Interviewer: Which surface of the target does this antibody Fv cover?

Designer: A largely helical, charged face, with a neighbouring loop and strand edge, on a protein annotated as the mannitol-specific PTS IIC component from Bacillota, possibly just one domain of it. All structures and binding effects here come from prediction, not laboratory measurement.

Interviewer: The target sequence is: MKGKKIEKKISKIVVACDAGMGSSAMGASTLKNKLKQAGVDVEVVNTAIDQIPGDADLVITHESLAQRAKSHAPKAEHISIKNFIGSPVYDELVERLSK

The starting antibody, with each chain numbered sequentially, is: VH: QVQLTESGPGLVAPSQSLSITCTVSGFSLTSSSVHWVRQPPGKGLEWLVVIESDGNTFYNSALKSRLSISKDNSKSQVFLKMNSLQTDDTAMYYCARLPSFDYWGQGTTLTVSS VL: DIELTQSPATLSVTPGDSVSLSCRASQSIHIALHWYQQKSHESPRLLIKYASTLASGIPSRFSGSGSGTDFTLSINSVETEDFGMYFCQQGYDYPFTFGGGTKLEIK

Backbone model:
Amino acid sequence: MKGKKIEKKISKIVVACDAGMGSSAMGASTLKNKLKQAGVDVEVVNTAIDQIPGDADLVITHESLAQRAKSHAPKAEHISIKNFIGSPVYDELVERLSK
Amino acid sequence: QVQLTESGPGLVAPSQSLSITCTVSGFSLTSSSVHWVRQPPGKGLEWLVVIESDGNTFYNSALKSRLSISKDNSKSQVFLKMNSLQTDDTAMYYCARLPSFDYWGQGTTLTVSS
Amino acid sequence: DIELTQSPATLSVTPGDSVSLSCRASQSIHIALHWYQQKSHESPRLLIKYASTLASGIPSRFSGSGSGTDFTLSINSVETEDFGMYFCQQGYDYPFTFGGGTKLEIK
């Protein structure tokens, strides 16, 4: 069997929506707090889609904005969700990024 | 080492309530979610509810009116209550850690019978 | 609710065979797909998390692949202790859901 591909380290997560406010900002705060409690050192920011930084490793967006987000950050990993409030994505990312 | 252990009443009459406790060790309830999953005899697995590290809770909508979950972080205990039990609630009840269910308890059997 | 369809329902094999089990989601779930083994009268055991990551203590003959809607659990050279039930589970959206299972049995 060939060796496994080395997974890219996730250093920066962006939670993005059209305006970078409202429930996406609450989602970013939720993820940031959970990562801190788990001792995981990953940067989390909330932005508008047009302002997603070029060094974003993972982008979380609402499903309706997924294509725009992928166009703006084509090299990042993308997760599209139905709701920023009450999504399991935050717990799953904490588990995935924990050592 | 991570462990989860369920404890419950075993046998309950219809229309009564289930109360079961998941006692955890080897990890903190403030850093990990705990889920409840059940399995009727000879059947598949059904997710019931989660309590997340920050205390937020989310329920299987099919059962939401009958379920409640809570925890005591300092005692490392998670509590599940289910009201209005029927015979088809007979199942093995498990608690499991994290969204991937990386550790499961051994389960506790609930039989709902007259 | 996101439905997971596992196929086949039963897979009859001889030890040493290599097999693949399928789990198909009713919508994209990215990589939020986990695989479990369950033997008679036991709790489920995590095999693969996040589609392809081998869980701690699981033999390397188990592997997972896929993303989006189509996922595969592969067992390279089935051993006698591998017979039992296999379930997939999605963690992408609440409520979490399980597939109906695949029974791996001796031919």

Light-chain Ala32, in CDR-L1, has no steady target contact. Is Ala32→Ser predicted to reduce binding?

Designer: Yes, sharply. The variant finds no reliable binding position, and the contacts don't explain why so small a change matters.

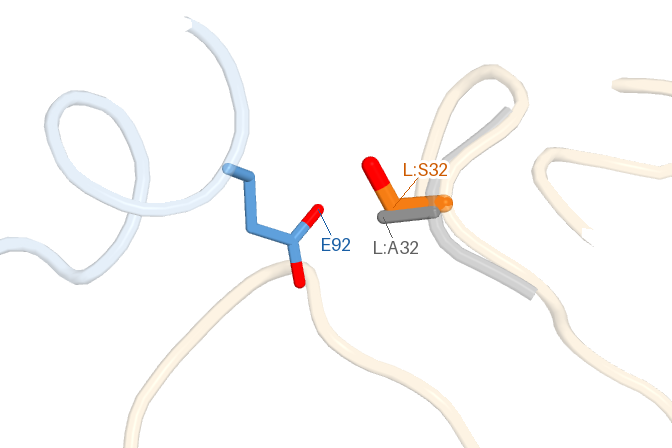
Light-chain Ala32→Ser overlaid on the earlier pose near target Glu92, with the old side chain gray, the new one orange and the target blue. Here and below, any dashes link polar atoms that lie close in one sampled model; the text counts only contacts that most of the models share.

Interviewer: Heavy-chain Pro99, in CDR-H3, rests against target Glu92 and Glu95. Will the target be bound less tightly after Pro99→Lys?

Designer: Far less tightly, by prediction, with no settled placement. A positive charge looks attractive beside glutamates, but lysine may be too long for the space.

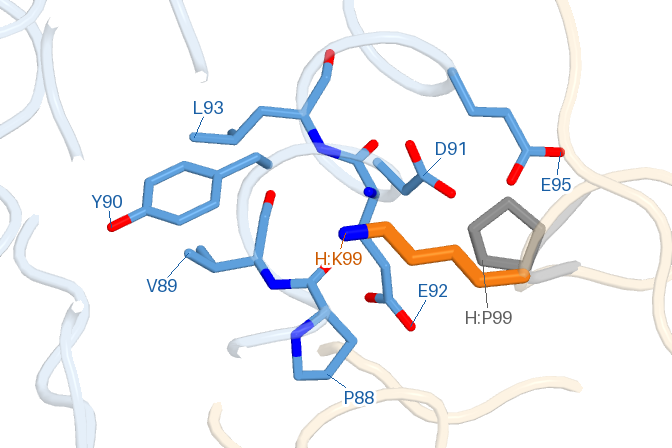
Heavy-chain Pro99→Lys overlaid on the earlier pose near target Pro88, Asp91, Glu92 and Glu95.

Interviewer: Light-chain Tyr92, in CDR-L3, grazes target Ser80, Ile81 and Pro88. Is the interaction likely to be reinforced by Tyr92→Leu?

Designer: Yes, likely reinforced, and this variant becomes the current lead. Leucine lies against target Lys82, though heavy-chain Ser33 loses its hydrogen bond to target Asp91. The smaller nonpolar side chain probably fits lysine's hydrocarbon stem better.

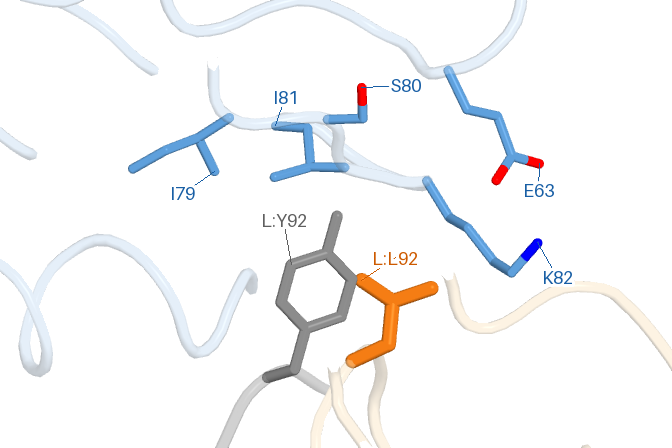
Light-chain Tyr92→Leu beside target Ser80, Ile81 and Lys82.

Interviewer: In this lead, heavy-chain Pro99 sits against target Pro88 and Glu92. Is binding lost with Pro99→Lys here?

Designer: Yes, predicted binding declines steeply, again without a dependable arrangement. Seeing this in both backgrounds suggests that lysine itself fits poorly.

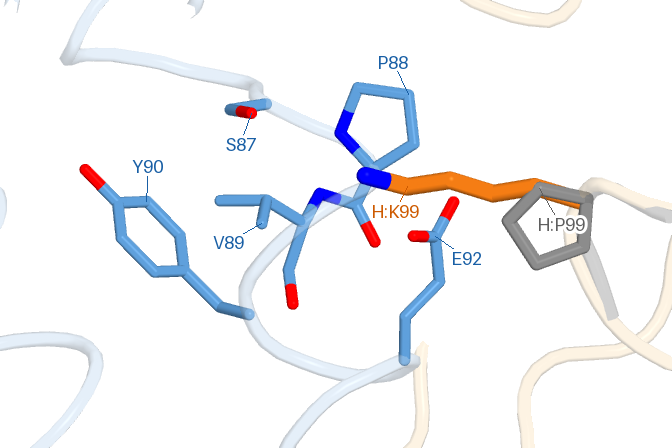
Heavy-chain Pro99→Lys overlaid on the earlier pose near target Pro88 and Glu92.

Interviewer: Heavy-chain Ser53, in CDR-H2, hydrogen-bonds to target Asp91 through its side chain and backbone. Does Ser53→Met reduce binding?

Designer: No, it increases predicted binding and joins Leu92 in the current lead. Methionine nestles against target Lys34, Asp91 and Val94, while its backbone bonds to target Gln37 and Asp91. Covering valine and the neighbouring side-chain stems apparently outweighs losing both the hydroxyl and heavy-chain Asp54's salt bridge to target Lys34.

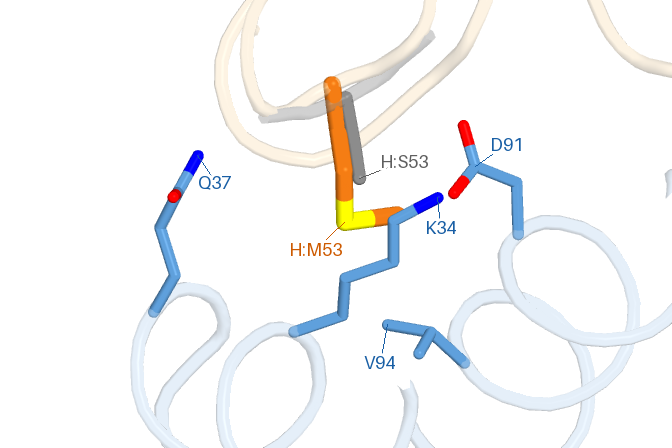
Heavy-chain Ser53→Met among target Lys34, Gln37, Asp91 and Val94.

Interviewer: Light-chain Lys49 is a framework residue without a consistent target contact. Will the target be bound less tightly after Lys49→Asn?

Designer: Much less tightly, in the model, which cannot place the antibody reliably. No direct contact accounts for that. Lysine might support nearby loops or offset the target's negative charge.

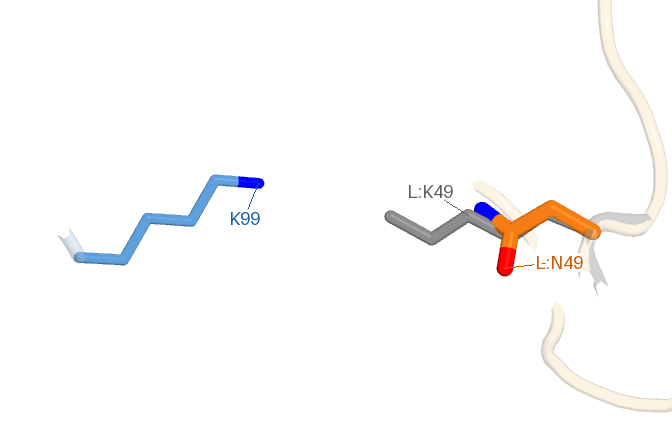
Light-chain Lys49→Asn overlaid on the earlier pose near target Lys99.

Interviewer: Heavy-chain Ser31, in CDR-H1, brushes target Ala38 and Glu95. Is the interaction likely to be reinforced by Ser31→Tyr?

Designer: No, likely left about as is, so the lead keeps serine. The ring lies on target Gln37 and Ala38, and the heavy-chain Asp54 salt bridge returns, but light-chain Gln27 and Ser28 lose contacts with target Lys82. The gains and losses seem to cancel.

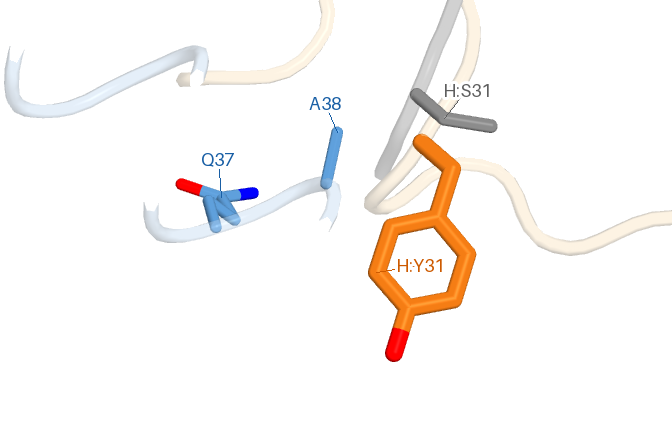
Heavy-chain Ser31→Tyr beside target Gln37 and Ala38.

Interviewer: Light-chain Tyr94, in CDR-L3, covers target Gly86 and Pro88. Is binding lost with Tyr94→Arg?

Designer: Yes, computed binding declines, so tyrosine stays. Arginine still touches target Pro88 and hydrogen-bonds to the backbone of Gly86, but the antibody shifts and heavy-chain Met53 leaves target Asp91. A flat ring probably suits this glycine and proline loop better than a flexible, charged chain.

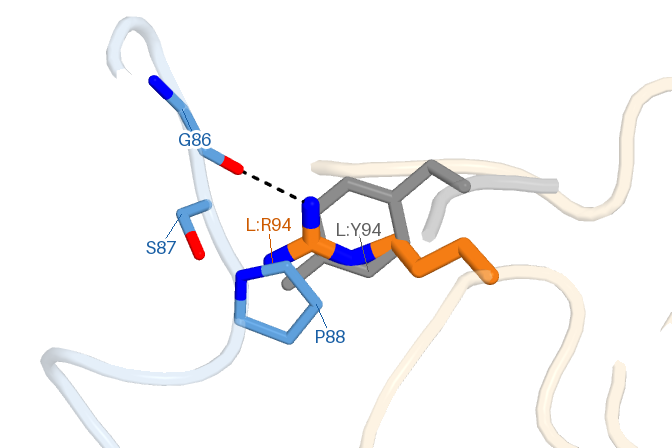
Light-chain Tyr94→Arg beside target Gly86, Ser87 and Pro88.

Interviewer: Heavy-chain Leu98, in CDR-H3, leans on target Glu95. Does Leu98→Ile reduce binding?

Designer: Yes, the prediction is weaker, and leucine stays. Isoleucine keeps that contact, but the antibody moves and heavy-chain Met53 loses its backbone bonds to target Gln37 and Asp91. The two residues are the same size, so shape is the likely issue.

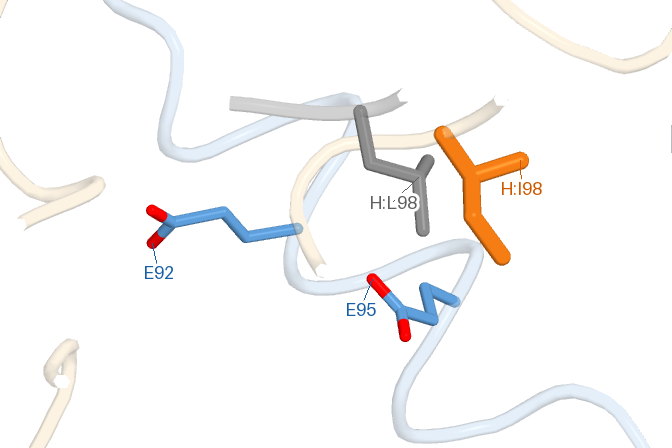
Heavy-chain Leu98→Ile beside target Glu92 and Glu95.

Interviewer: Light-chain Gly91, in CDR-L3, only skims target Pro88. Will the target be bound less tightly after Gly91→Phe?

Designer: Far less tightly, the model suggests, and no trustworthy complex emerges. There may be no room for a ring.

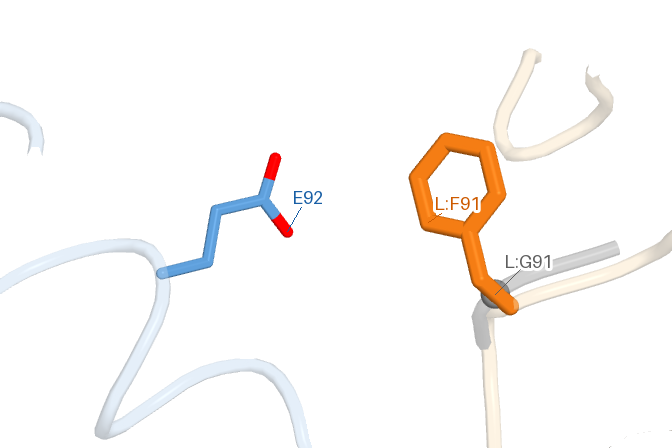
Light-chain Gly91→Phe near target Glu92.

Interviewer: From that same lightly touching glycine, is the interaction likely to be reinforced by light-chain Gly91→Leu?

Designer: No, likely badly undermined, with the placement again uncertain. Either both side chains crowd the site, or the loop needs a backbone shape that glycine allows. Glycine stays.

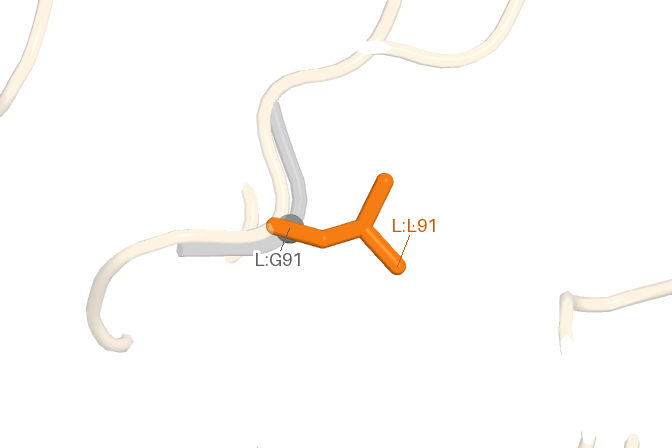
Light-chain Gly91→Leu overlaid on the earlier pose, with no target residue close enough to draw.

Interviewer: Back at heavy-chain Leu98, against target Glu95, is binding lost with Leu98→Ser?

Designer: Yes, predicted binding falls heavily. Serine hardly reaches target Glu95, the antibody shifts, and heavy-chain Met53 loses the same backbone bonds as with isoleucine. Both leucine's bulk and its shape seem to help seat the antibody.

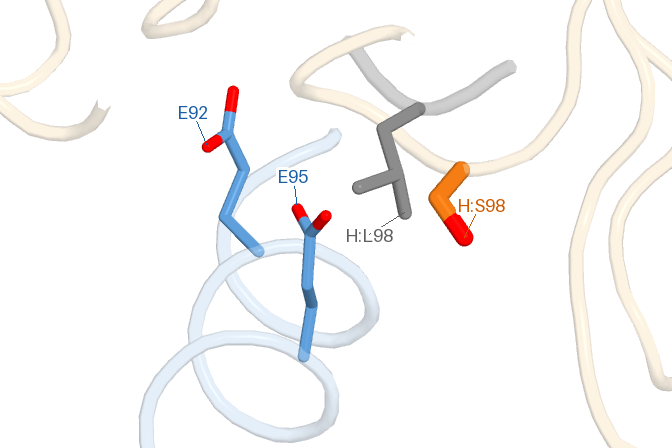
Heavy-chain Leu98→Ser beside target Glu92 and Glu95.

Interviewer: Heavy-chain Glu52, in CDR-H2, forms a salt bridge with target Lys34 but also presses against the like-charged target Asp91. Does Glu52→Ile reduce binding?

Designer: Yes, greatly, according to a prediction that offers no convincing bound position. The salt bridge is probably worth more than relief from the repulsion, although isoleucine's branched shape could also hurt.

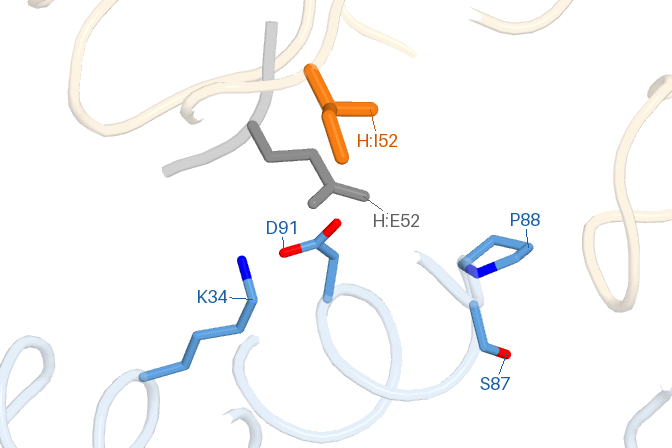
Heavy-chain Glu52→Ile near target Lys34, Pro88 and Asp91.

Interviewer: Heavy-chain Ser100, in CDR-H3, hydrogen-bonds to target Glu92. Will the target be bound less tightly after Ser100→Tyr?

Designer: Much less tightly, as modelled. Tyrosine touches target Glu92 without the hydrogen bond, and light-chain Gln27 and Ser28 lose their hold on target Lys82, though the heavy-chain Asp54 salt bridge reappears. A small hydroxyl-bearing residue seems to suit this acidic spot better than a bulky ring.

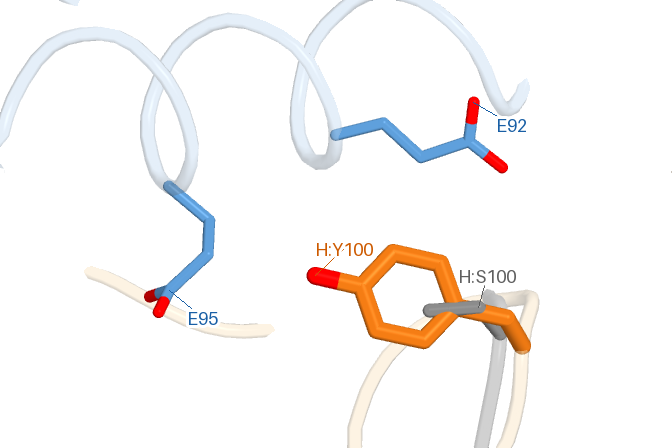
Heavy-chain Ser100→Tyr beside target Glu92 and Glu95.

Interviewer: Light-chain Ala32 still has no steady contact. Is the interaction likely to be reinforced by Ala32→Ser in the current lead?

Designer: Yes, likely reinforced, and this becomes the current lead. Serine hydrogen-bonds to target Glu92 and the antibody shifts. Heavy-chain Asp54 regains its salt bridge and heavy-chain Pro99 meets target Asp91 and Glu95, while heavy-chain Met53 releases Asp91.

The same substitution is strongly disfavored in the starting design. Light-chain Leu92, heavy-chain Met53 or both presumably make a position accessible where the hydroxyl finds a partner.

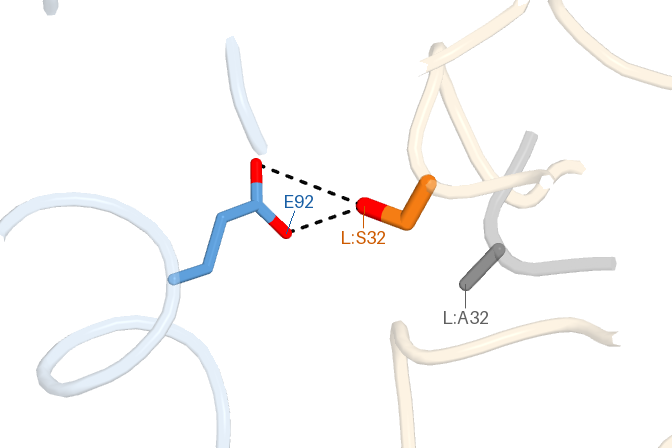
Light-chain Ala32→Ser beside target Glu92.

Interviewer: Heavy-chain Pro99 now lies against target Asp91 and Glu95. Is binding lost with Pro99→Val?

Designer: No, predicted binding is roughly preserved, and the lead keeps proline. Valine contacts target Asp91 and Glu92, and its backbone, which unlike proline's can donate a hydrogen bond, bonds to target Glu95. Set beside lysine, this suggests that being compact and uncharged matters more than having the ring.

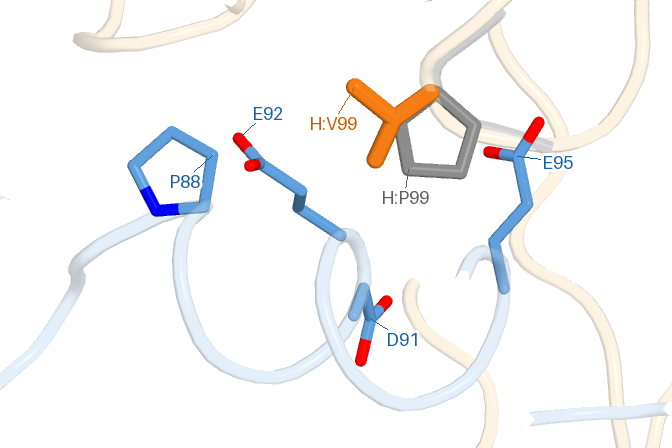
Heavy-chain Pro99→Val among target Pro88, Asp91, Glu92 and Glu95.

Interviewer: Light-chain Tyr50, in CDR-L2, spans target Glu92, Glu95 and Arg96 and hydrogen-bonds to Glu95. Does Tyr50→Phe reduce binding?

Designer: No, computed binding holds about level, so tyrosine stays. Phenylalanine covers the same residues without the hydrogen bond. Elsewhere, light-chain His34 gains a bond to target Glu92, while heavy-chain Met53 loses some contacts. The ring appears to matter more than its hydroxyl.

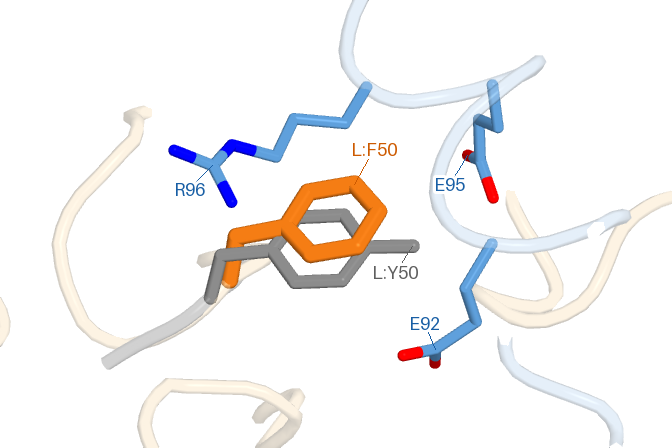
Light-chain Tyr50→Phe beside target Glu92, Glu95 and Arg96.

Interviewer: Which design is best overall?

Designer: The one carrying heavy-chain Ser53→Met and light-chain Ala32→Ser/Tyr92→Leu. It is predicted to bind far better than the start, with a confidently modelled interface.

Its sequence is: VH: QVQLTESGPGLVAPSQSLSITCTVSGFSLTSSSVHWVRQPPGKGLEWLVVIEMDGNTFYNSALKSRLSISKDNSKSQVFLKMNSLQTDDTAMYYCARLPSFDYWGQGTTLTVSS VL: DIELTQSPATLSVTPGDSVSLSCRASQSIHISLHWYQQKSHESPRLLIKYASTLASGIPSRFSGSGSGTDFTLSINSVETEDFGMYFCQQGLDYPFTFGGGTKLEIK

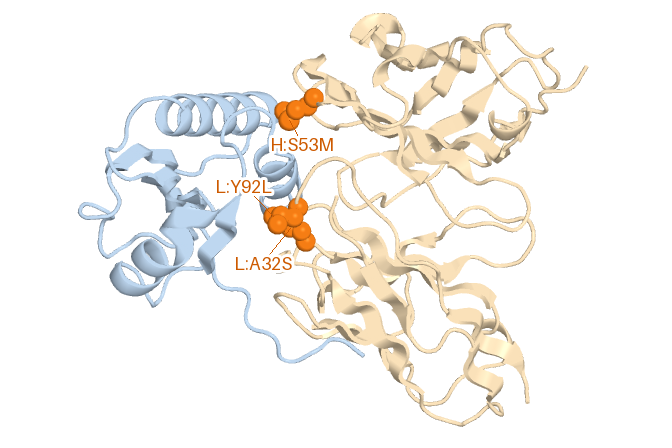
The whole final complex, with the target pale blue, the antibody pale orange and the side chains that differ from the start as orange spheres.

Interviewer: What does this target want from a binder?

Designer: Along the target's acidic helix, at Asp91, Glu92 and Glu95, the predictions favor close fit and small hydrogen-bond donors. That means leucine at heavy-chain 98, proline or valine at 99 and serine at 100, with an aromatic ring at light-chain 50. Serine at light-chain 32 helps once the other two substitutions are present.

Around target Lys34, they favor keeping heavy-chain Glu52 for its salt bridge and having methionine at heavy-chain 53 to reach target Gln37 and Val94. Target Pro88 is covered by the rings of light-chain Tyr94 and Phe96, and light-chain His30 meets the strand at target Glu77 to Ile79. Leucine is preferred to tyrosine at light-chain 92, although it is not among the final model's main contacts.

The predictions argue against bulk at light-chain 91 or heavy-chain 100, isoleucine or serine at heavy-chain 98, and trading light-chain Lys49 for asparagine. Nor does the target's acidity make added positive charge safe: both lysine at heavy-chain 99 and arginine at light-chain 94 weaken predicted binding.